Student: Which surface of the target, a hemerythrin HHE cation binding domain-containing protein from Sphingomonas, does this 70-residue minibinder cover?

Target: MPFQSLFAATQNLTDAAKALSQLDPRPTAAALNAARERLLDAMRAHTLTKDRLLLATLRESEDCAHQAMARRTTEQDLEWRQRTLDHCAAWTHRKILNDPDGHRAAAQRLLRLCERRAAHQEQLLLPMAEEALEQRPLAA

Starting binder: DRRYRHLAKKSNEELAELYSDDMPADEVGYIIRLLFKRARRNAPAIEKIADIAAAFEEGDADAIRRLLRS

Backbone model:
Amino acid sequence: MPFQSLFAATQNLTDAAKALSQLDPRPTAAALNAARERLLDAMRAHTLTKDRLLLATLRESEDCAHQAMARRTTEQDLEWRQRTLDHCAAWTHRKILNDPDGHRAAAQRLLRLCERRAAHQEQLLLPMAEEALEQRPLAA
Amino acid sequence: DRRYRHLAKKSNEELAELYSDDMPADEVGYIIRLLFKRARRNAPAIEKIADIAAAFEEGDADAIRRLLRS
């Protein structure tokens, strides 16, 4: 049960990315801003929760594979945050109105990234963290 | 997952050639886990597994092929 809030944060992030990809081709500025704020808030919450519960567990493991994965994944999570910020900066409201198909394609790539990151988290990182917790001495 | 057990016998080169932009996210997750298990058994490049995972997540087919080739 220690990862239940991470599952919720992961679903909220995926849902926010999906909402952005399903945005009206000609959104109002308010609708666009609301979808972006939802995405960025969900991303912040997910990043914080993942770092505290999942990556911290791997960093504290005696297993060198867990430590190396946590170190590199922490760096990559920062790169992913920047990619999301870059998407929002690149796709201004005016640019979306001028090229709605281009925006939808870009938002769909971001959604695909979120879904694949969730699968990586679920299928590798979480089992590694569970393994780390099982190997942890009580005094640790 | 039973759906992806046929992938366990494929070489890294075969996995790189299998990649498509339409690959389901859970198949991507299975492949990343498979590659971690192989690397852990044969020592050491876990950071490389993290890089391969990022390449699959991005859908960067050229990076996937480059990283799996070694």

Tutor: A helical face where the target's A65, A68, M69, L124 and M128 offer nonpolar surface near H120, Q76 and the charged R72, R83, R116 and R117. All structures and outcomes here are computed by a prediction model, not measured. Each candidate is compared with the reference, initially the starting binder, and only an improvement is carried forward.

Student: Y30, in binder helix 3, makes a backbone hydrogen bond with target Q123. With Y to F at position 30, is predicted binding more or less avid?

Tutor: About equally avid. F30 keeps that bond, so the hydroxyl seems dispensable.

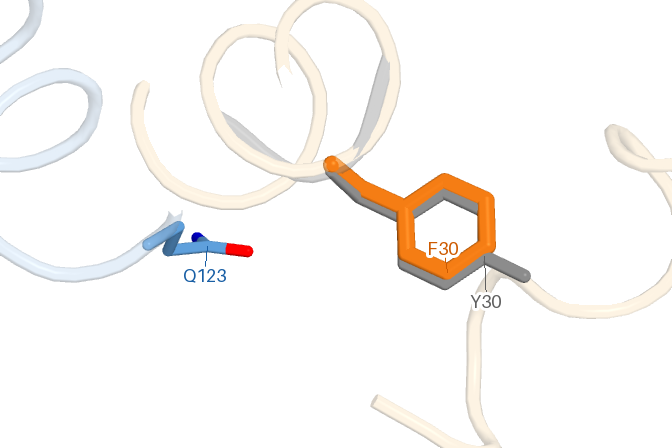
Y to F at position 30 by target Q123, with the old side chain gray, the new orange and target residues blue. Only one of the repeated predictions is pictured each time, with dashes for its possible hydrogen bonds; the text follows the consensus of the predictions, so the two can differ.

Student: I46, in helix 4, rests against target A65, A68 and M69. How would I to V at position 46 change engagement?

Tutor: Predicted engagement is about unchanged. Valine reaches the same residues, probably because it is similarly branched and nonpolar.

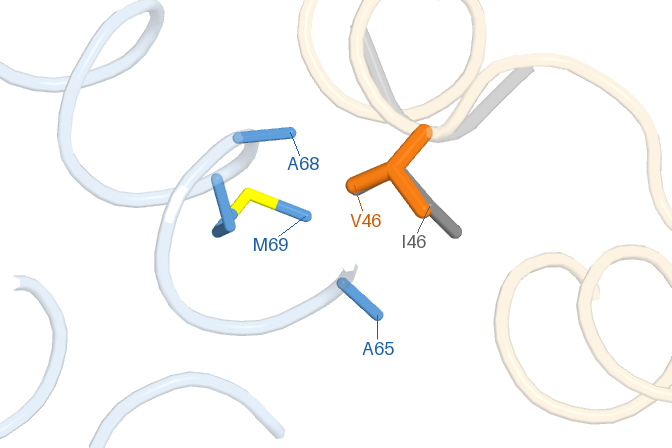
I to V at position 46, with target A65, A68 and M69.

Student: Back at Y30 and its bond with target Q123, what is expected of Y to M at position 30?

Tutor: Binding is likely comparable to the reference. Methionine only grazes Q123, suggesting that neither the ring nor that bond matters much.

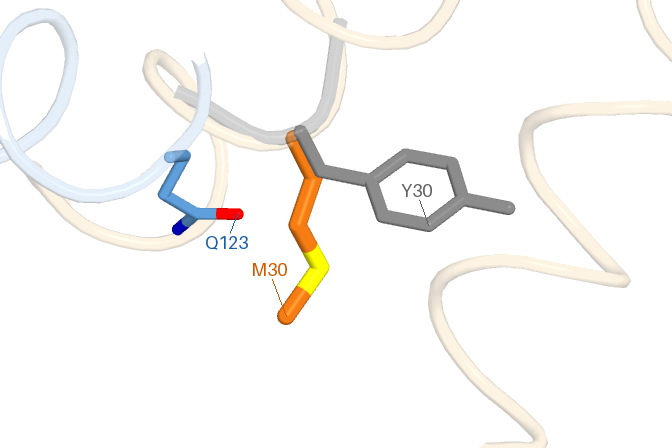
Y to M at position 30, with target Q123.

Student: F36, in helix 3, lies against target L124 and M128. Would F to L at position 36 strengthen the grip?

Tutor: No, the predicted grip weakens, and the binder has no reliable placement. Leucine may cover this patch less fully than a broad ring.

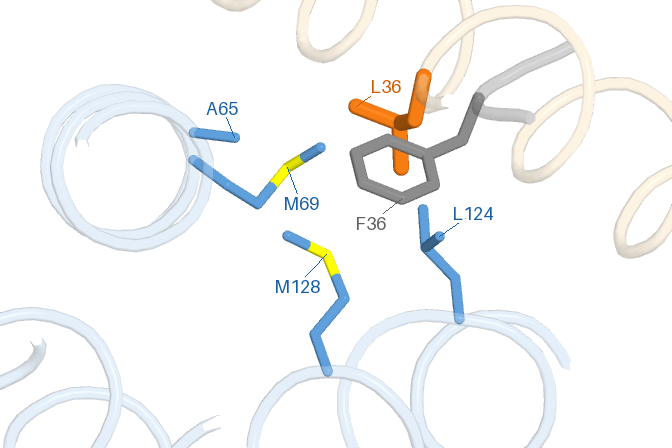
F to L at position 36, with target A65, M69, L124 and M128.

Student: Loop residue D21 makes backbone hydrogen bonds with target R112 and R116. Does D to P at position 21 tighten or loosen binding?

Tutor: It loosens in the model, leaving the pose uncertain. Proline restricts the backbone and removes a negative charge near arginines; either could matter.

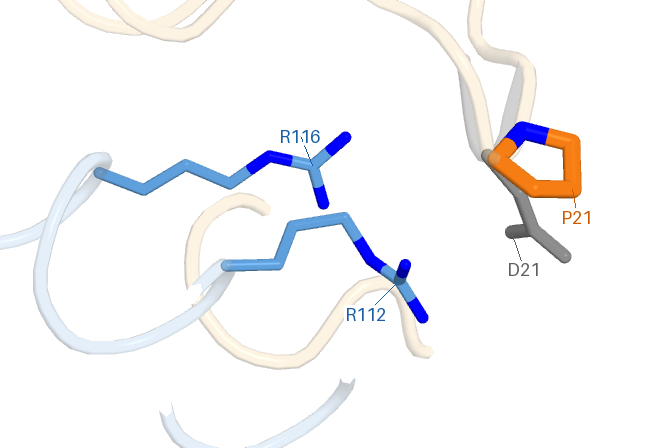
D to P at position 21, with target R112 and R116.

Student: I46 touches target A65, A68 and M69. Does I to D at position 46 bind more tightly?

Tutor: No, predicted binding is weaker, with no trustworthy pose. Burying a charge against nonpolar residues is probably costly.

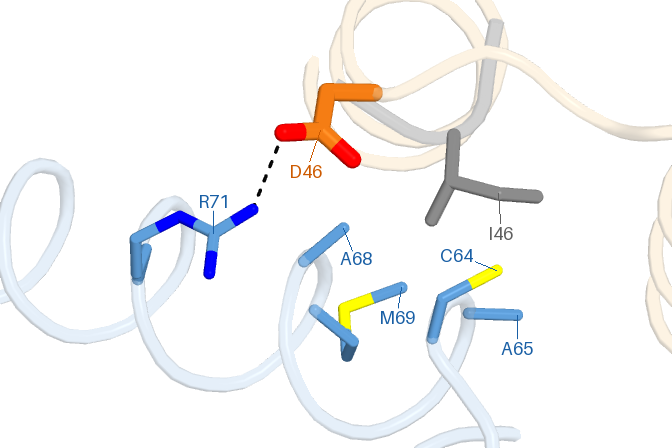
I to D at position 46, with target C64, A65, A68, M69 and R71.

Student: F56, in helix 4, has a backbone hydrogen bond with target R116. Is F to Y at position 56 more or less avid?

Tutor: Less avid, by prediction, and its placement is unclear. The hydroxyl may be hard to accommodate, though that backbone contact doesn't explain the loss.

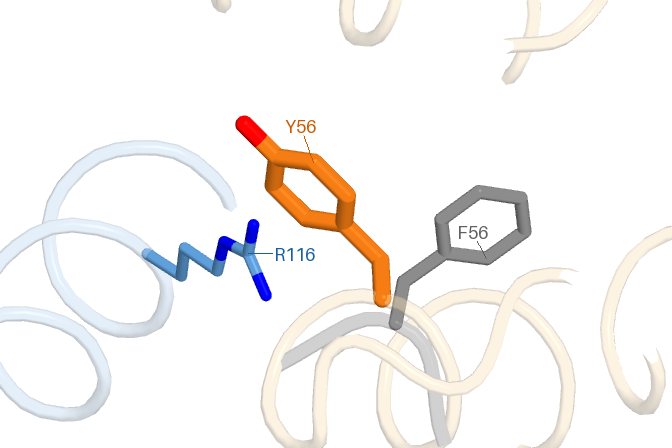
F to Y at position 56, with target R116.

Student: I32, in helix 3, leans on target H120. How would I to R at position 32 affect engagement?

Tutor: Predicted engagement weakens greatly, and no dependable pose emerges. A long, charged side chain probably suits this largely nonpolar spot poorly.

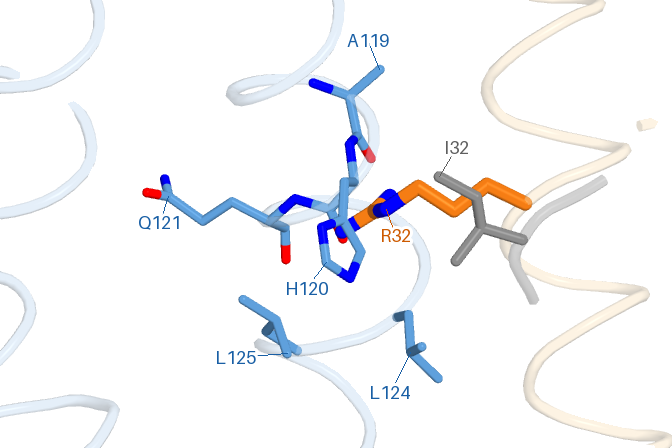
I to R at position 32, laid onto the earlier design's pose, with target A119, H120, Q121, L124 and L125.

Student: E57, in helix 4, contacts target R116 and R117 and hydrogen-bonds to H120. What is expected of E to K at position 57?

Tutor: Binding is likely much improved, and this candidate becomes the reference. K57 hydrogen-bonds to target Q76 and lies along Q76, R117 and H120. The pose shifts: binder I32 gains target L124, F36 gains M69 and I46 gains C64, while binder Y19 and D21 lose their bonds to target R116. The new bond and nonpolar packing may outweigh lysine's closeness to the target's positive K50 and R117.

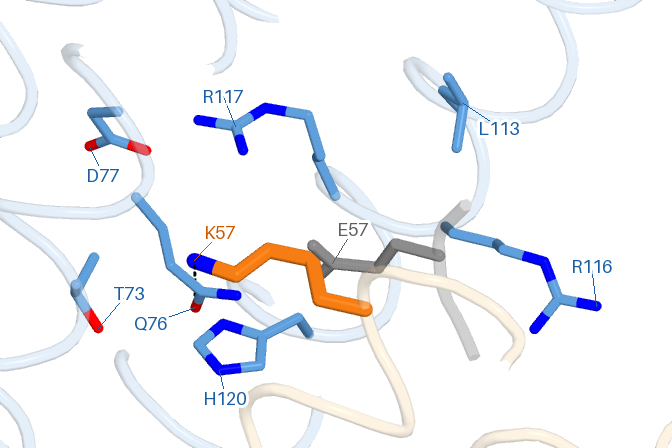
E to K at position 57, with target T73, Q76, D77, L113, R116, R117 and H120.

Student: I46 now sits against target C64. Would I to F at position 46 strengthen the grip?

Tutor: No, the modelled grip is far weaker, with no settled pose. The ring may be too bulky here.

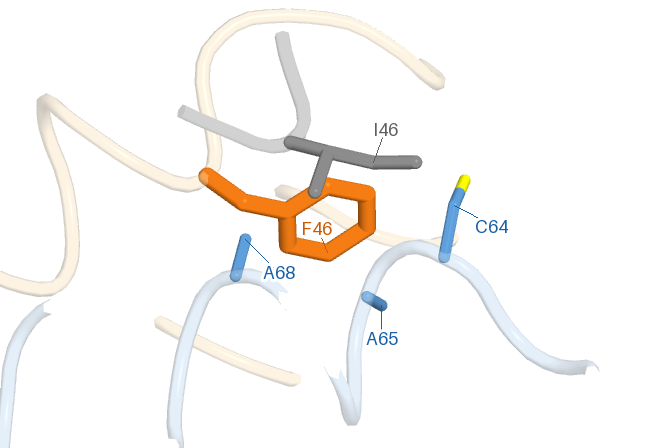
I to F at position 46, with target C64, A65 and A68.

Student: At that same contact with target C64, does I to M at position 46 tighten or loosen binding?

Tutor: It loosens sharply in the prediction, and the placement is doubtful. Methionine is nonpolar but longer, so compact, branched shape seems to count.

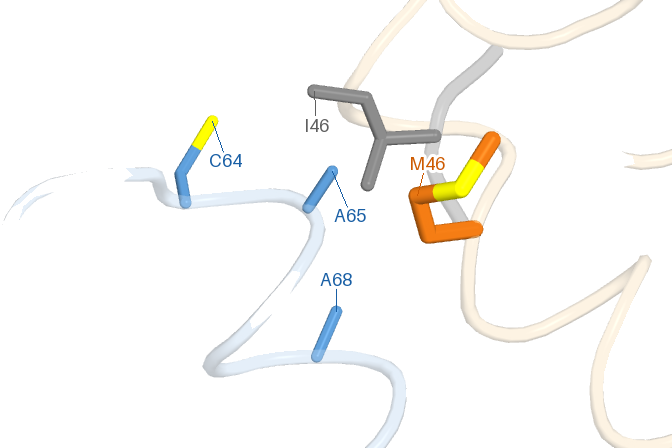
I to M at position 46, with target C64, A65 and A68.

Student: A54, in helix 4, touches target R72 and makes a backbone hydrogen bond with Q76. Does A to L at position 54 bind more tightly?

Tutor: No, predicted binding is much weaker, without a credible pose. Leucine may crowd these polar neighbours.

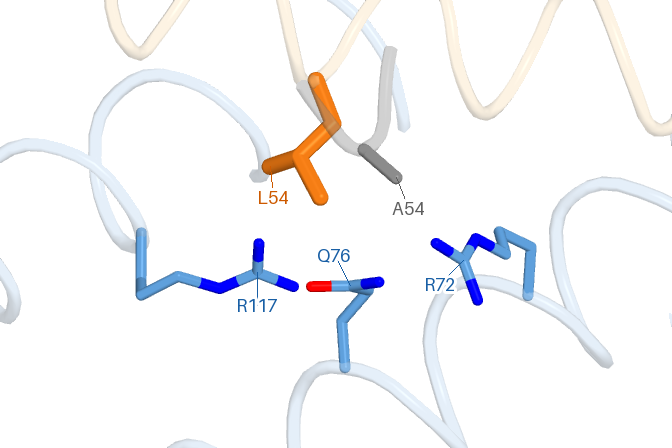
A to L at position 54, with target R72, Q76 and R117.

Student: F36 now spans target A65, M69 and M128. Is F to M at position 36 more or less avid?

Tutor: Far less avid in the model, with the pose unresolved. As with leucine, a nonpolar chain apparently cannot replace the flat ring.

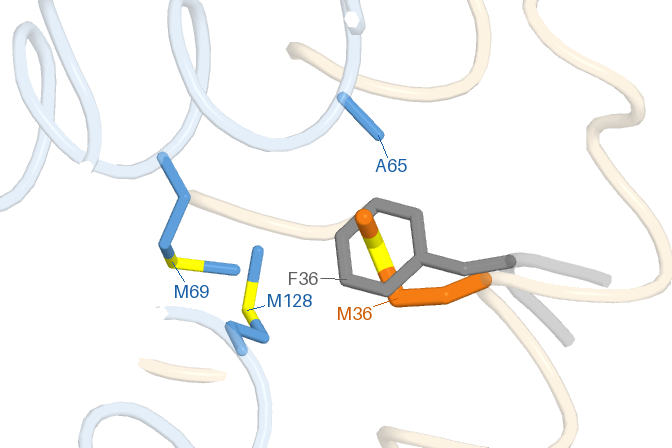
F to M at position 36, with target A65, M69 and M128.

Student: D21 now only brushes target R116. How would D to N at position 21 change engagement?

Tutor: Predicted engagement falls steeply, leaving no reliable pose. So faint a contact doesn't explain that, though asparagine, like proline, removes the negative charge.

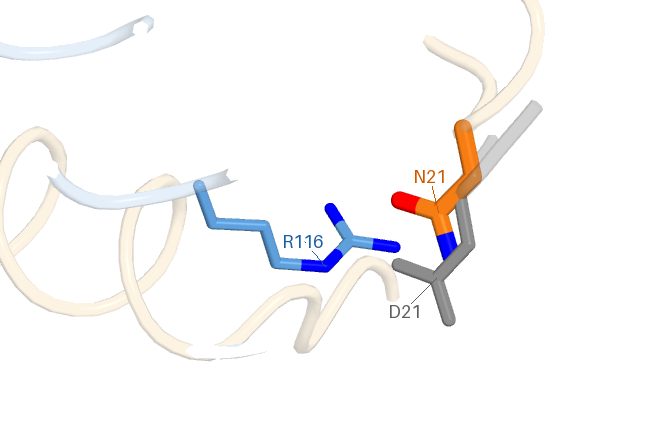
D to N at position 21, with target R116.

Student: A53, in helix 4, meets target M69. What is expected of A to V at position 53?

Tutor: Binding is likely much impaired, and the placement is uncertain. Valine may be too wide, and it favors helices less than alanine.

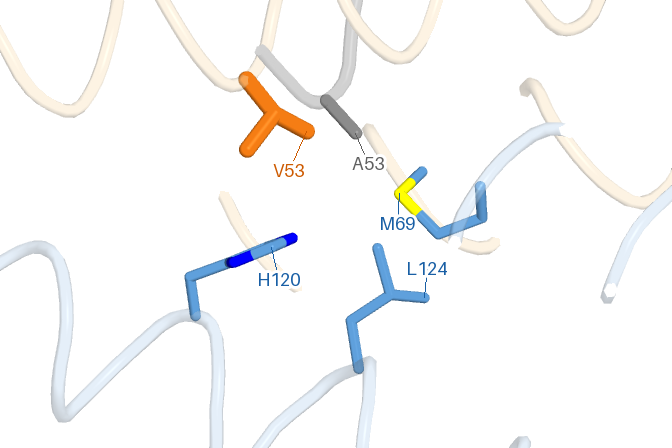
A to V at position 53, with target M69, H120 and L124.

Student: A25, in helix 3, skims target A119 and Q123. Would A to G at position 25 strengthen the grip?

Tutor: No, the predicted grip is far weaker, with no clear pose. The light contacts explain little; glycine may destabilize the helix.

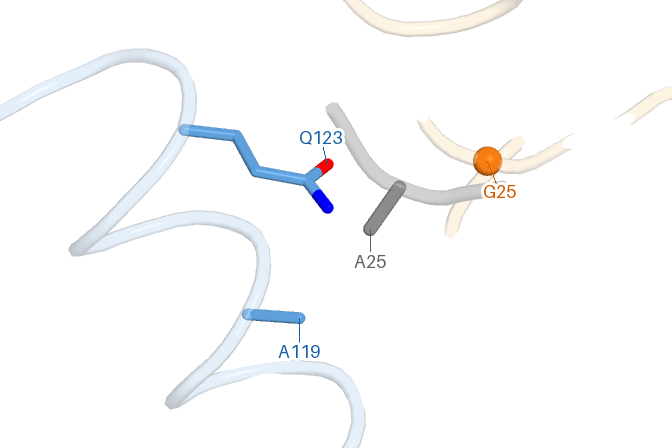
A to G at position 25, with target A119 and Q123.

Student: Loop residue G59 hardly reaches target R116. Does G to Q at position 59 tighten or loosen binding?

Tutor: It loosens markedly in the model, which cannot place the binder with confidence. Perhaps the turn after helix 4 needs a backbone shape that glycine adopts easily.

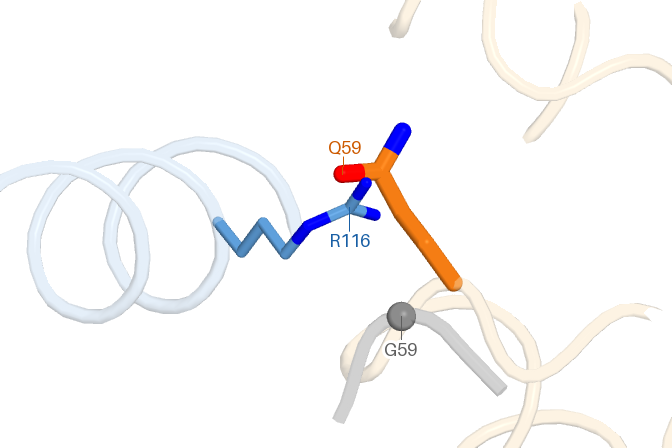
G to Q at position 59, laid onto the earlier design's pose, with target R116.

Student: With I46 against target C64, does I to Y at position 46 bind more tightly?

Tutor: No, predicted binding is far weaker and the pose is in doubt. As with phenylalanine, there is probably too little room.

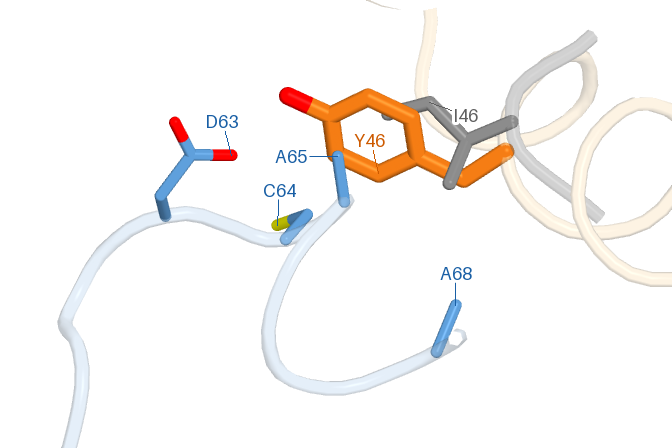
I to Y at position 46, laid onto the earlier design's pose, with target D63, C64, A65 and A68.

Student: Binder A50, in helix 4, touches target A68. Is A to L at position 50 more or less avid?

Tutor: Far more avid, by prediction, so it becomes the reference. L50 reaches target A68, M69 and R72, probably filling space that alanine leaves open. Binder E47 gains a salt bridge with R72, while binder A53 loses target M69 and A54 loses R72 and Q76.

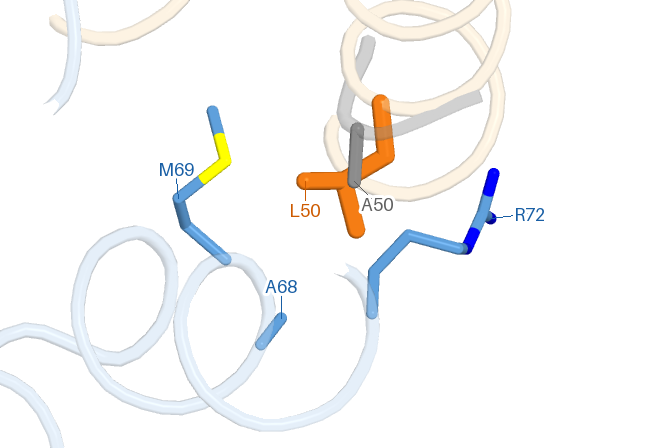
A to L at position 50, with target A68, M69 and R72.

Student: Which design is best overall?

Tutor: The one with both substitutions, E to K at position 57 and A to L at position 50. It is predicted to bind far better than the start, with a confidently modelled interface.

Final binder: DRRYRHLAKKSNEELAELYSDDMPADEVGYIIRLLFKRARRNAPAIEKILDIAAAFKEGDADAIRRLLRS

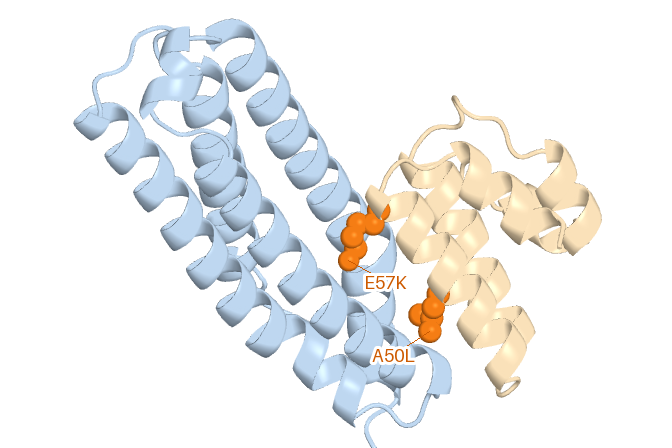
The final complex, with the target pale blue, the binder pale orange and side chains differing from the start as orange spheres.

Student: What does this target want from a binder?

Tutor: The predictions favor a closely fitted nonpolar core: binder I32 on target L124, the F36 ring across A65, M69 and M128, a compact branched residue at 46 by A65, L50 over A68, M69 and R72, and F56 against A119, H120 and L124.

Around it, they favor lysine at 57, reaching target Q76. Binder E47 and D51 also pair with target R72, E58 with R83, and R33 bonds to the Q123 backbone, though no substitution tests these.

Position 30 appears tolerant. The predictions favor keeping binder D21, A25 and G59, and avoiding the charges tried at 32 and 46, longer or aromatic side chains at 46, extra bulk at 53 and 54, loss of the ring at 36 and a hydroxyl at 56.